A nanobody against a putative pterin-4-alpha-carbinolamine dehydratase

The surface that this nanobody covered was a largely helical patch on a putative pterin-4-alpha-carbinolamine dehydratase from Synechococcus. Stretches from near both ends of the target chain came together there, setting isoleucine and leucine side chains among charged and polar ones. Every structure here was computed, and every effect on binding was judged from a model of the interface rather than measured.

The target sequence: MARLLNDSELKELPSILPGWQVQDGKIKRTWRFNDFSEAFAFMVRVAMAAEQLGHHPDWSNSWNKVSIELVCHDLGGISDLDINLAKQINQICP

The starting nanobody: QVQLQESGGGLVQPGGSLRLSCAASGTISSDSFRGWYRQAPGKERELVASILGEDIAFYAESVEGRFTISRDNVKNTLYLQMNSLKPEDTAMYYCRDYSSESWGQGTQVTVSS

Co-folded model of the target and the binder:
């Protein structure tokens, strides 16, 4: 079910998942919205996707800024669950 | 280490369909991350579609809704179903295995108006 990506696979992620960076053993992306209401609405949509997948982000929000980090804490690295959630987040807000 | 062989290319009219296959020899896991790329004359090779495992697929915007990537782990084969083909889809198509960083030799797709 969940599995870690190896170093060769991780090298290709930036081209496959636009906007996400591989850093510190995680994949990370930041968005800036017009205001807090839009940032919060985005987070609500991400929360719904995360709940459906059963995989949840480490994230923070400061006014119009949302920062998301994905990692599989149980496996200690970037997993296929992280990739699937990142894909759905990009579908919510490219 | 891993050898990849594409097939299924050819000449087709606009609006037509083709199904590309990429047979793999050697060890490839069922959870591998694989993809299809294409290169038109004078252009850089570009990503068309990728699949992680059996069901997490990614598509370039130019092909989304028209192309479908899939795999058959019993036959060790990656597929690209190409529908509603357009002249701009004309290119040499290559399969890739990201884990081993292997490329196939390519199969030509030509969509002539």

Numbering ran sequentially along each chain, with no antibody scheme. At the start, the binder's CDR1 lay against target Arg3, Leu5, Glu9 and Ile16, its CDR2 reached from target Ile16 to the helix bearing Ile83 and Lys87, and its CDR3 followed the target from Asp-free Asn6 to Ile16. Each mutant was made from the template, meaning the best design so far, and compared with it.

1. The first mutant changed binder isoleucine 56 to asparagine and glutamate 101 to leucine, and it came out far behind in the prediction. Ile56 had rested against target Asn84, while Glu101 had made a hydrogen bond to target Ser8 and a salt bridge to Lys11. The mutant could not be placed reliably, and neither substitution could be blamed alone.

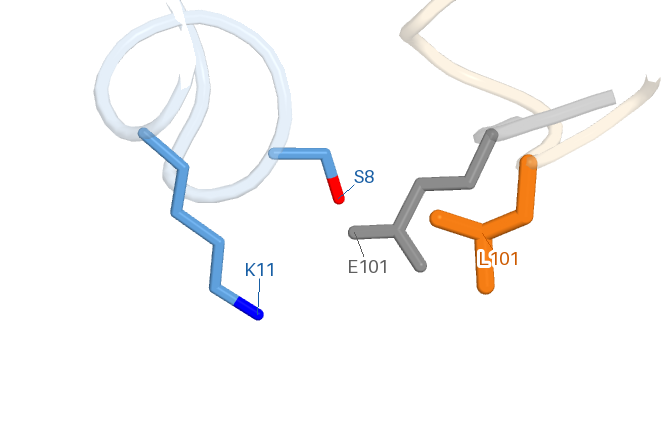
Glutamate 101 to leucine, laid onto the template's pose near target Ser8 and Lys11, with the old side chain gray, the new one orange and target residues blue. Throughout, dashed lines are the polar contacts of just the one model drawn; a bond that most other predictions lack is treated as absent in the text.

2. Changing alanine 57 to threonine in CDR2 was predicted to boost binding. Both residues hydrogen-bonded to target Lys87 through the backbone, so the local contact did not explain the gain. Farther away, binder Ser99 switched its hydrogen bond from target Asn6 to Glu9. This mutant became the template.

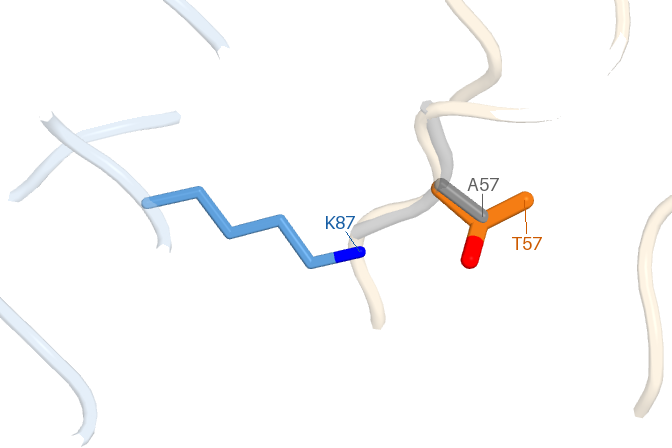
Alanine 57 to threonine, beside target Lys87.

3. With phenylalanine 33 changed to leucine in CDR1, predicted affinity decreased. The ring had touched target Leu5, Glu9 and Ile16, whereas leucine engaged only Glu9, by packing and a backbone hydrogen bond. Binder Leu47 and Tyr98 also left target Ile16, and binder Arg96 lost its salt bridge to target Glu12. The smaller side chain probably could not span this patch.

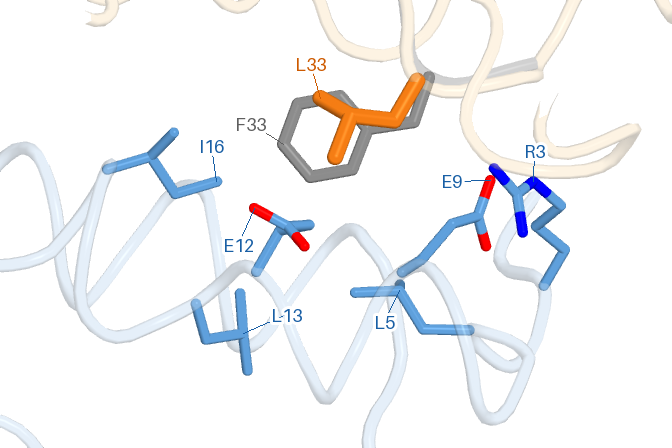
Phenylalanine 33 to leucine, among target Leu5, Glu9, Glu12 and Ile16.

4. The substitution of tyrosine 98 to asparagine in CDR3 was predicted to diminish binding greatly. Tyrosine had lain across target Glu9, Glu12 and Ile16, and no dependable arrangement emerged without it. A short polar amide was probably a poor cover for the isoleucine and the carbon stems of the glutamates.

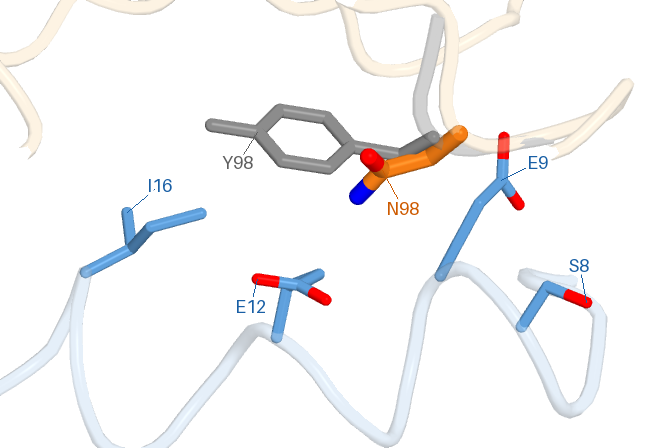
Tyrosine 98 to asparagine, overlaid on the template's pose near target Glu9, Glu12 and Ile16.

5. Next door, serine 99 went to glutamine, and predicted affinity fell sharply. Glutamine still leaned on target Glu9 but lacked serine's hydrogen bond to it. Either the missing bond or the added bulk could have been responsible, and this mutant alone could not separate them.

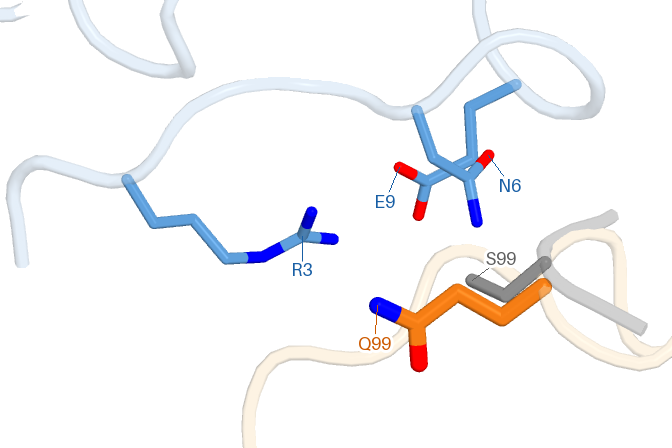
Serine 99 to glutamine, with target Arg3, Asn6 and Glu9.

6. Changing phenylalanine 58 to tyrosine in CDR2 put the mutant far behind in the prediction. Phenylalanine had nestled among target Ile16, Leu17, Ile83 and Lys87, while the mutant's placement was uncertain. The only addition was a hydroxyl, which may have found neither room nor a partner in that mostly nonpolar spot.

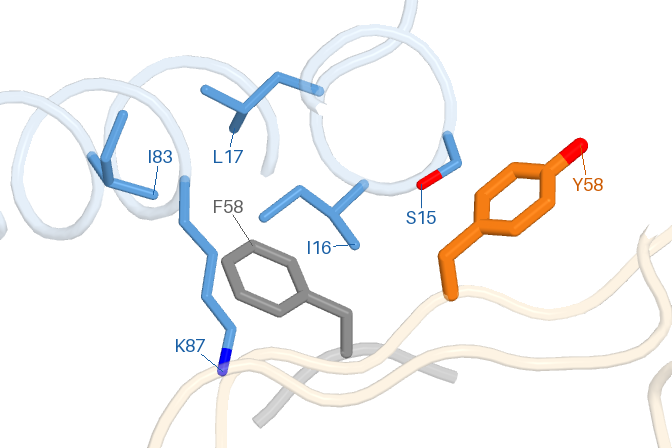
Phenylalanine 58 to tyrosine, among target Ile16, Leu17, Ile83 and Lys87.

7. At the same position, phenylalanine 58 to leucine brought a large decrease in predicted affinity. Leucine kept target Ile16, Leu17 and Lys87 but fell short of Ile83, and a new contact between binder Ile56 and target Asp80 did not compensate. Hydrophobicity was apparently not enough without the ring's reach and shape.

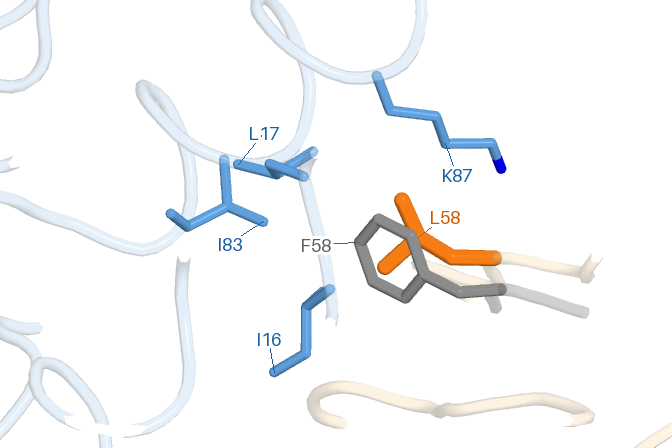
Phenylalanine 58 to leucine, with target Ile16, Leu17, Ile83 and Lys87.

8. In CDR1, aspartate 31 to asparagine was predicted to diminish binding. The amide preserved the packing and backbone hydrogen bond with target Arg3, but not the salt bridge that aspartate made in the template. Since the two side chains were nearly the same size, the lost charge was the likely cause.

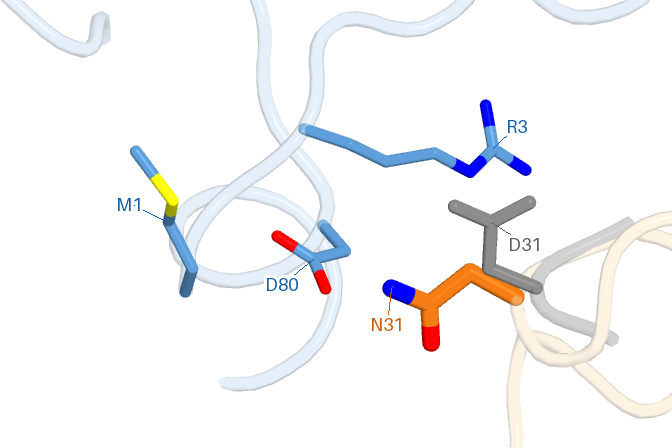
Aspartate 31 to asparagine, near target Met1, Arg3 and Asp80.

9. When glutamate 101 was changed to aspartate in CDR3, predicted affinity increased. In this template, glutamate had touched and hydrogen-bonded to target Ser8; aspartate instead formed a salt bridge with target Lys11. Binder Arg96 also settled against target Glu12. The shorter acid may have positioned its charge better, and it joined Thr57 in the new template.

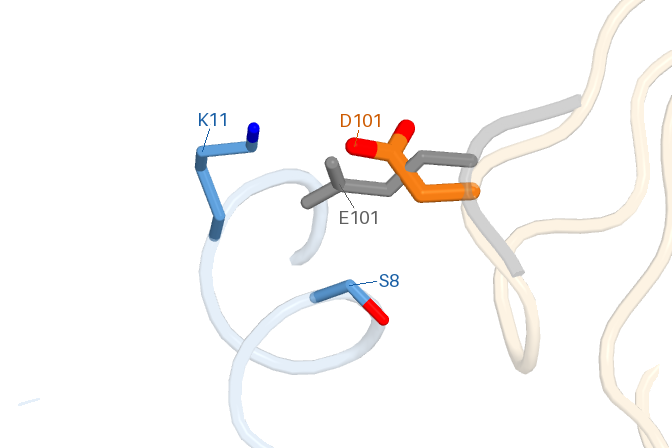
Glutamate 101 to aspartate, beside target Ser8 and Lys11.

10. Phenylalanine 33 to leucine was tried on this new template and came out far behind in the prediction. Leucine contacted target Glu9 and Glu12 but again gave up Leu5 and Ile16, and binder Leu47 and Tyr98 again slipped off target Ile16. New hydrogen bonds from binder Tyr37 and Tyr98 to target Glu12 apparently could not replace that nonpolar packing.

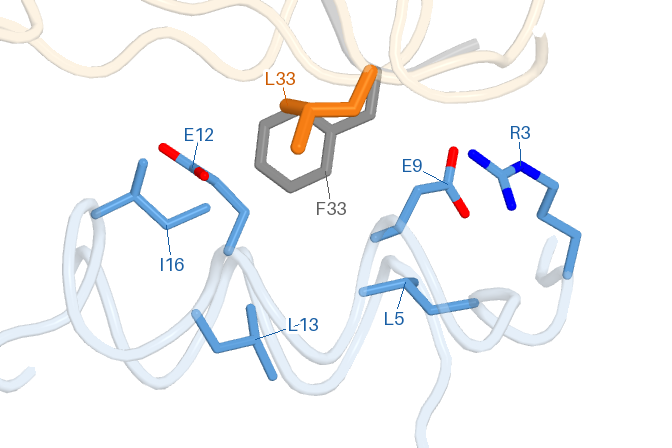
Phenylalanine 33 to leucine, with target Leu5, Glu9, Glu12 and Ile16.

11. This mutant paired isoleucine 56 to asparagine with threonine 57 to alanine, and predicted affinity dropped steeply. These CDR2 residues had contacted target Asn84 and Lys87, respectively, and the mutant gave no trustworthy complex. Asn56 had now appeared in two poor mutants, but never alone, and here an earlier gain was undone as well.

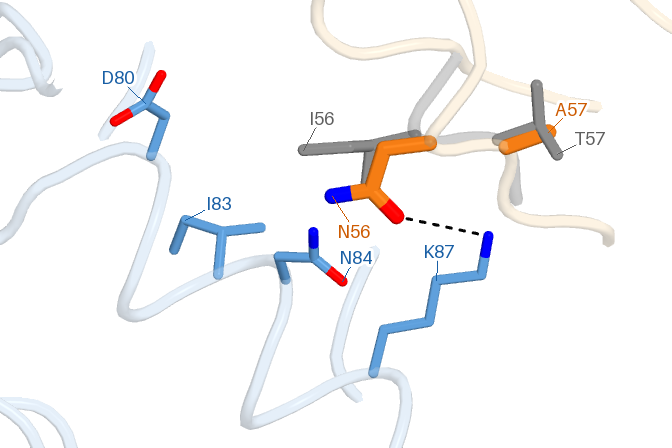
Isoleucine 56 to asparagine and threonine 57 to alanine, near target Ile83, Asn84 and Lys87.

12. Serine 50 to glutamine, also in CDR2, was predicted to diminish binding severely. Serine had only grazed target Ile16, so there was little contact to lose, yet the mutant could not be positioned with confidence. The longer side chain may have crowded the interface.

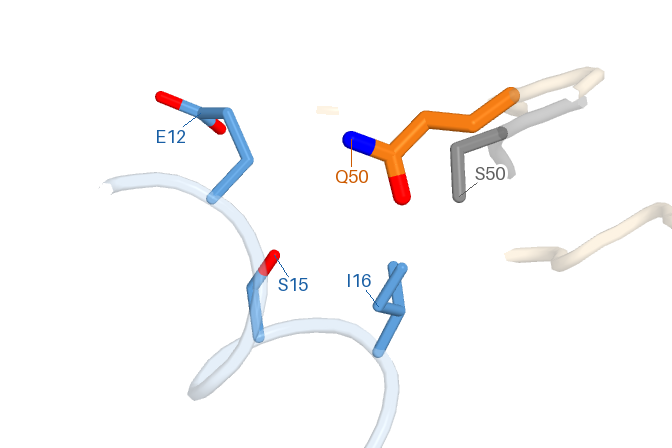
Serine 50 to glutamine, near target Glu12, Ser15 and Ile16.

13. Aspartate 31 to glutamate came together with tyrosine 98 to histidine, and the pair finished far behind in the prediction. Binder Asp31 had been salt-bridged to target Arg3, and binder Tyr98 had covered target Glu9, Glu12 and Ile16. With no reliable structure for the mutant, the longer acid, the smaller and more polar ring, or both could have been at fault.

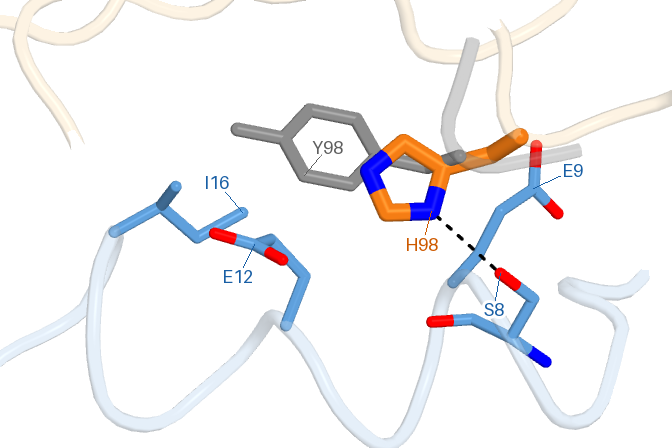
Tyrosine 98 to histidine, with target Ser8, Glu9, Glu12 and Ile16.

14. A mutant combining isoleucine 56 to leucine with tyrosine 98 to isoleucine came out ahead in the prediction. Leu56 kept target Asn84 and added Ile83. Ile98 held target Glu9 and Glu12, released Ile16 and gained a backbone hydrogen bond to Ser8. Binder Tyr37 and Arg96 formed hydrogen bonds to target Glu12 and Ser8, respectively, and binder Phe33 traded target Leu5 for Glu12, while other packing against target Ile16 and Leu17 was lost. A better fit along the helices seemed plausible, though neither substitution could take sole credit. Both entered the template.

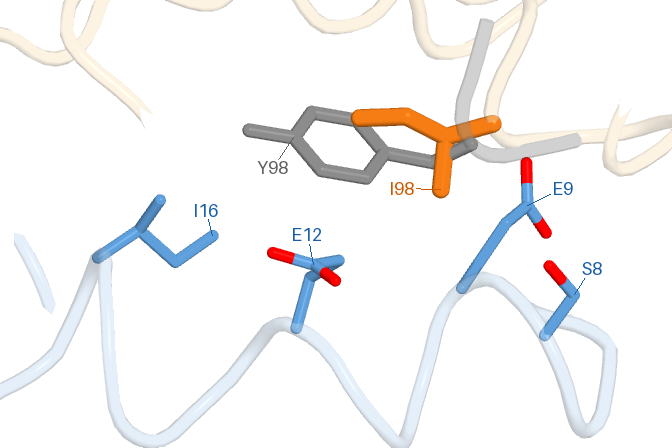
Tyrosine 98 to isoleucine, with target Ser8, Glu9, Glu12 and Ile16.

15. With phenylalanine 58 changed to valine, predicted affinity decreased greatly. Valine touched target Ile16 and Lys87 but, like leucine before it, missed Ile83, and binder Phe33 lost contact with target Glu12. This again suggested that the ring served to bridge target Ile16 and Ile83.

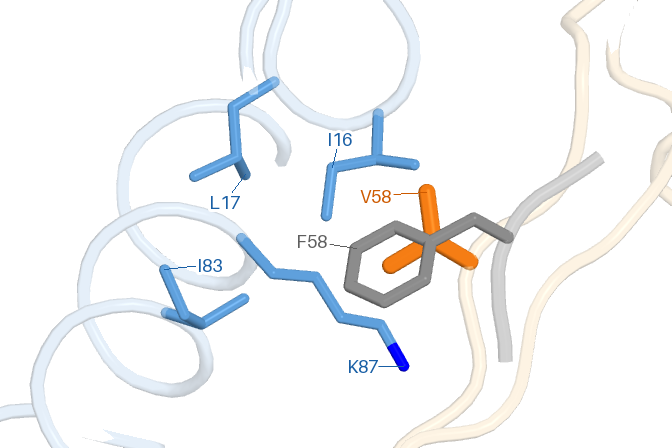
Phenylalanine 58 to valine, among target Ile16, Leu17, Ile83 and Lys87.

16. Leucine 52 to glycine and arginine 96 to lysine were together predicted to diminish binding sharply. Glycine abandoned leucine's packing against target Asp80 and Ile83. Lysine kept the salt bridge to target Glu12, but both it and binder Ile98 lacked the template's hydrogen bonds to target Ser8. Losses in either loop could have mattered.

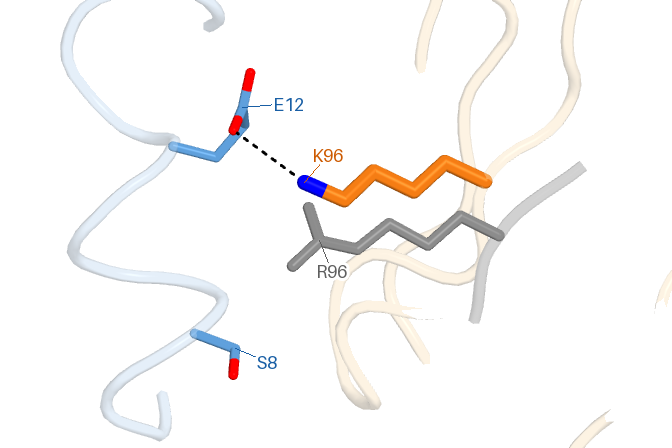
Arginine 96 to lysine, beside target Ser8 and Glu12.

17. Changing serine 32 to glycine along with arginine 96 to histidine left the mutant behind in the prediction. Binder position 32 only brushed the target before and after. Histidine made no lasting contact, whereas arginine had bonded to target Ser8 and Glu12. That loss was the more obvious explanation, although glycine might also have loosened CDR1.

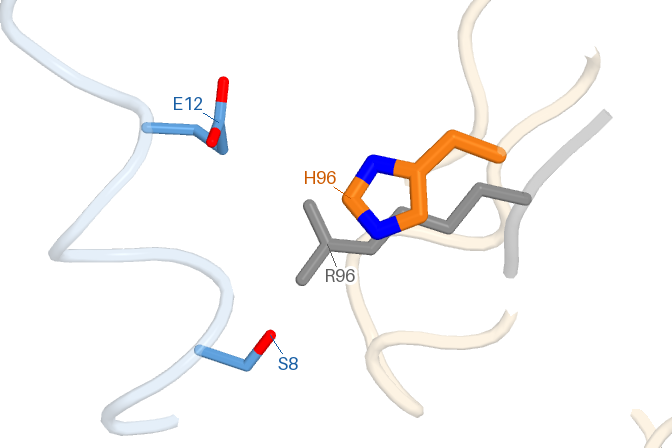
Arginine 96 to histidine, near target Ser8 and Glu12.

18. Phenylalanine 33 to asparagine produced a large fall in predicted affinity. In this template the ring had pressed against target Glu9, Glu12 and Ile16, and the mutant found no convincing seat on the target. Together with the leucine mutants, this pointed to a need for a broad nonpolar side chain.

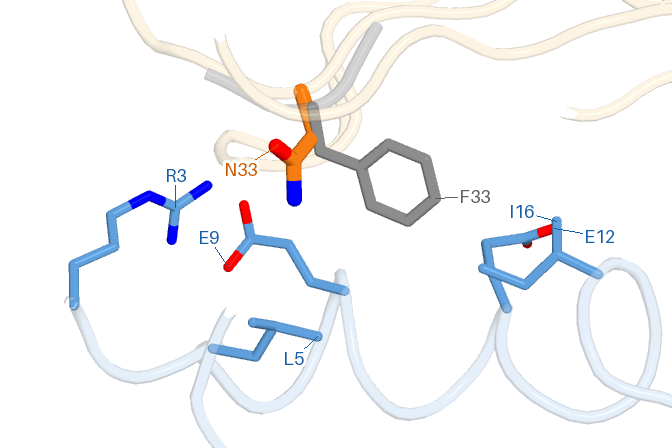
Phenylalanine 33 to asparagine, overlaid on the template's pose near target Glu9, Glu12 and Ile16.

19. Serine 99 to glycine left predicted affinity essentially unchanged. Glycine retained the backbone hydrogen bond to target Asn6 but lost serine's packing and hydrogen bond with Glu9. Those contacts therefore looked dispensable, making bulk the likelier reason for glutamine's earlier result. The template kept its serine.

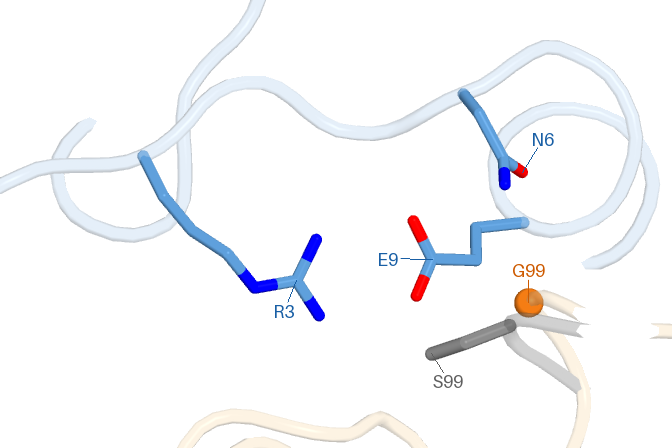
Serine 99 to glycine, with target Arg3, Asn6 and Glu9.

The best design overall was mutant 14, which carried Leu56, Thr57, Ile98 and Asp101. It came out far ahead of the starting nanobody in the prediction, with a confidently modelled interface.

Its sequence: QVQLQESGGGLVQPGGSLRLSCAASGTISSDSFRGWYRQAPGKERELVASILGEDLTFYAESVEGRFTISRDNVKNTLYLQMNSLKPEDTAMYYCRDISSDSWGQGTQVTVSS

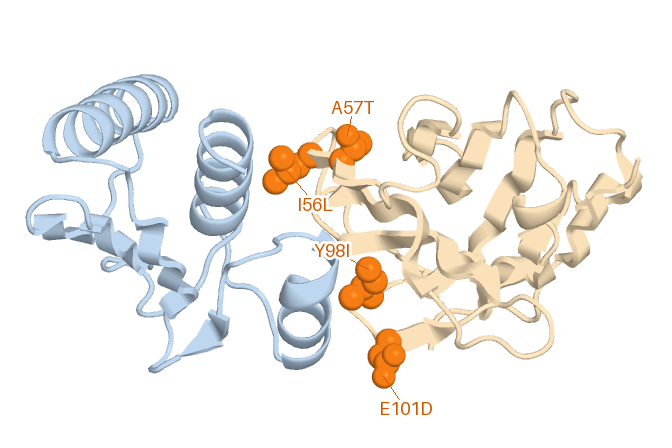
The whole final complex, with the target pale blue, the binder pale orange and the side chains that differed from the start as orange spheres.

What, then, did this target want from a binder? The predictions favored phenylalanines at binder positions 33 and 58, both against target Ile16, with the latter reaching across to Ile83. Beside them, the best design placed binder Leu52 and Leu56 against target Ile83 and binder Ile98 over target Glu9 and Glu12, although those three choices were never tested in isolation.

Around that core, the predictions favored complementary charges: aspartate at binder position 31 for target Arg3 and, on evidence from paired substitutions only, arginine at binder position 96 for target Glu12 and Ser8. They also preferred threonine at 57 and aspartate at 101, though the latter's salt bridge was not among the final design's contacts. Binder positions 50 and 99 appeared best kept small. The things to avoid, by these predictions, were glutamine at either of those sites, asparagine at 98, loss of the charge at 31, and a smaller or more polar side chain in place of either phenylalanine.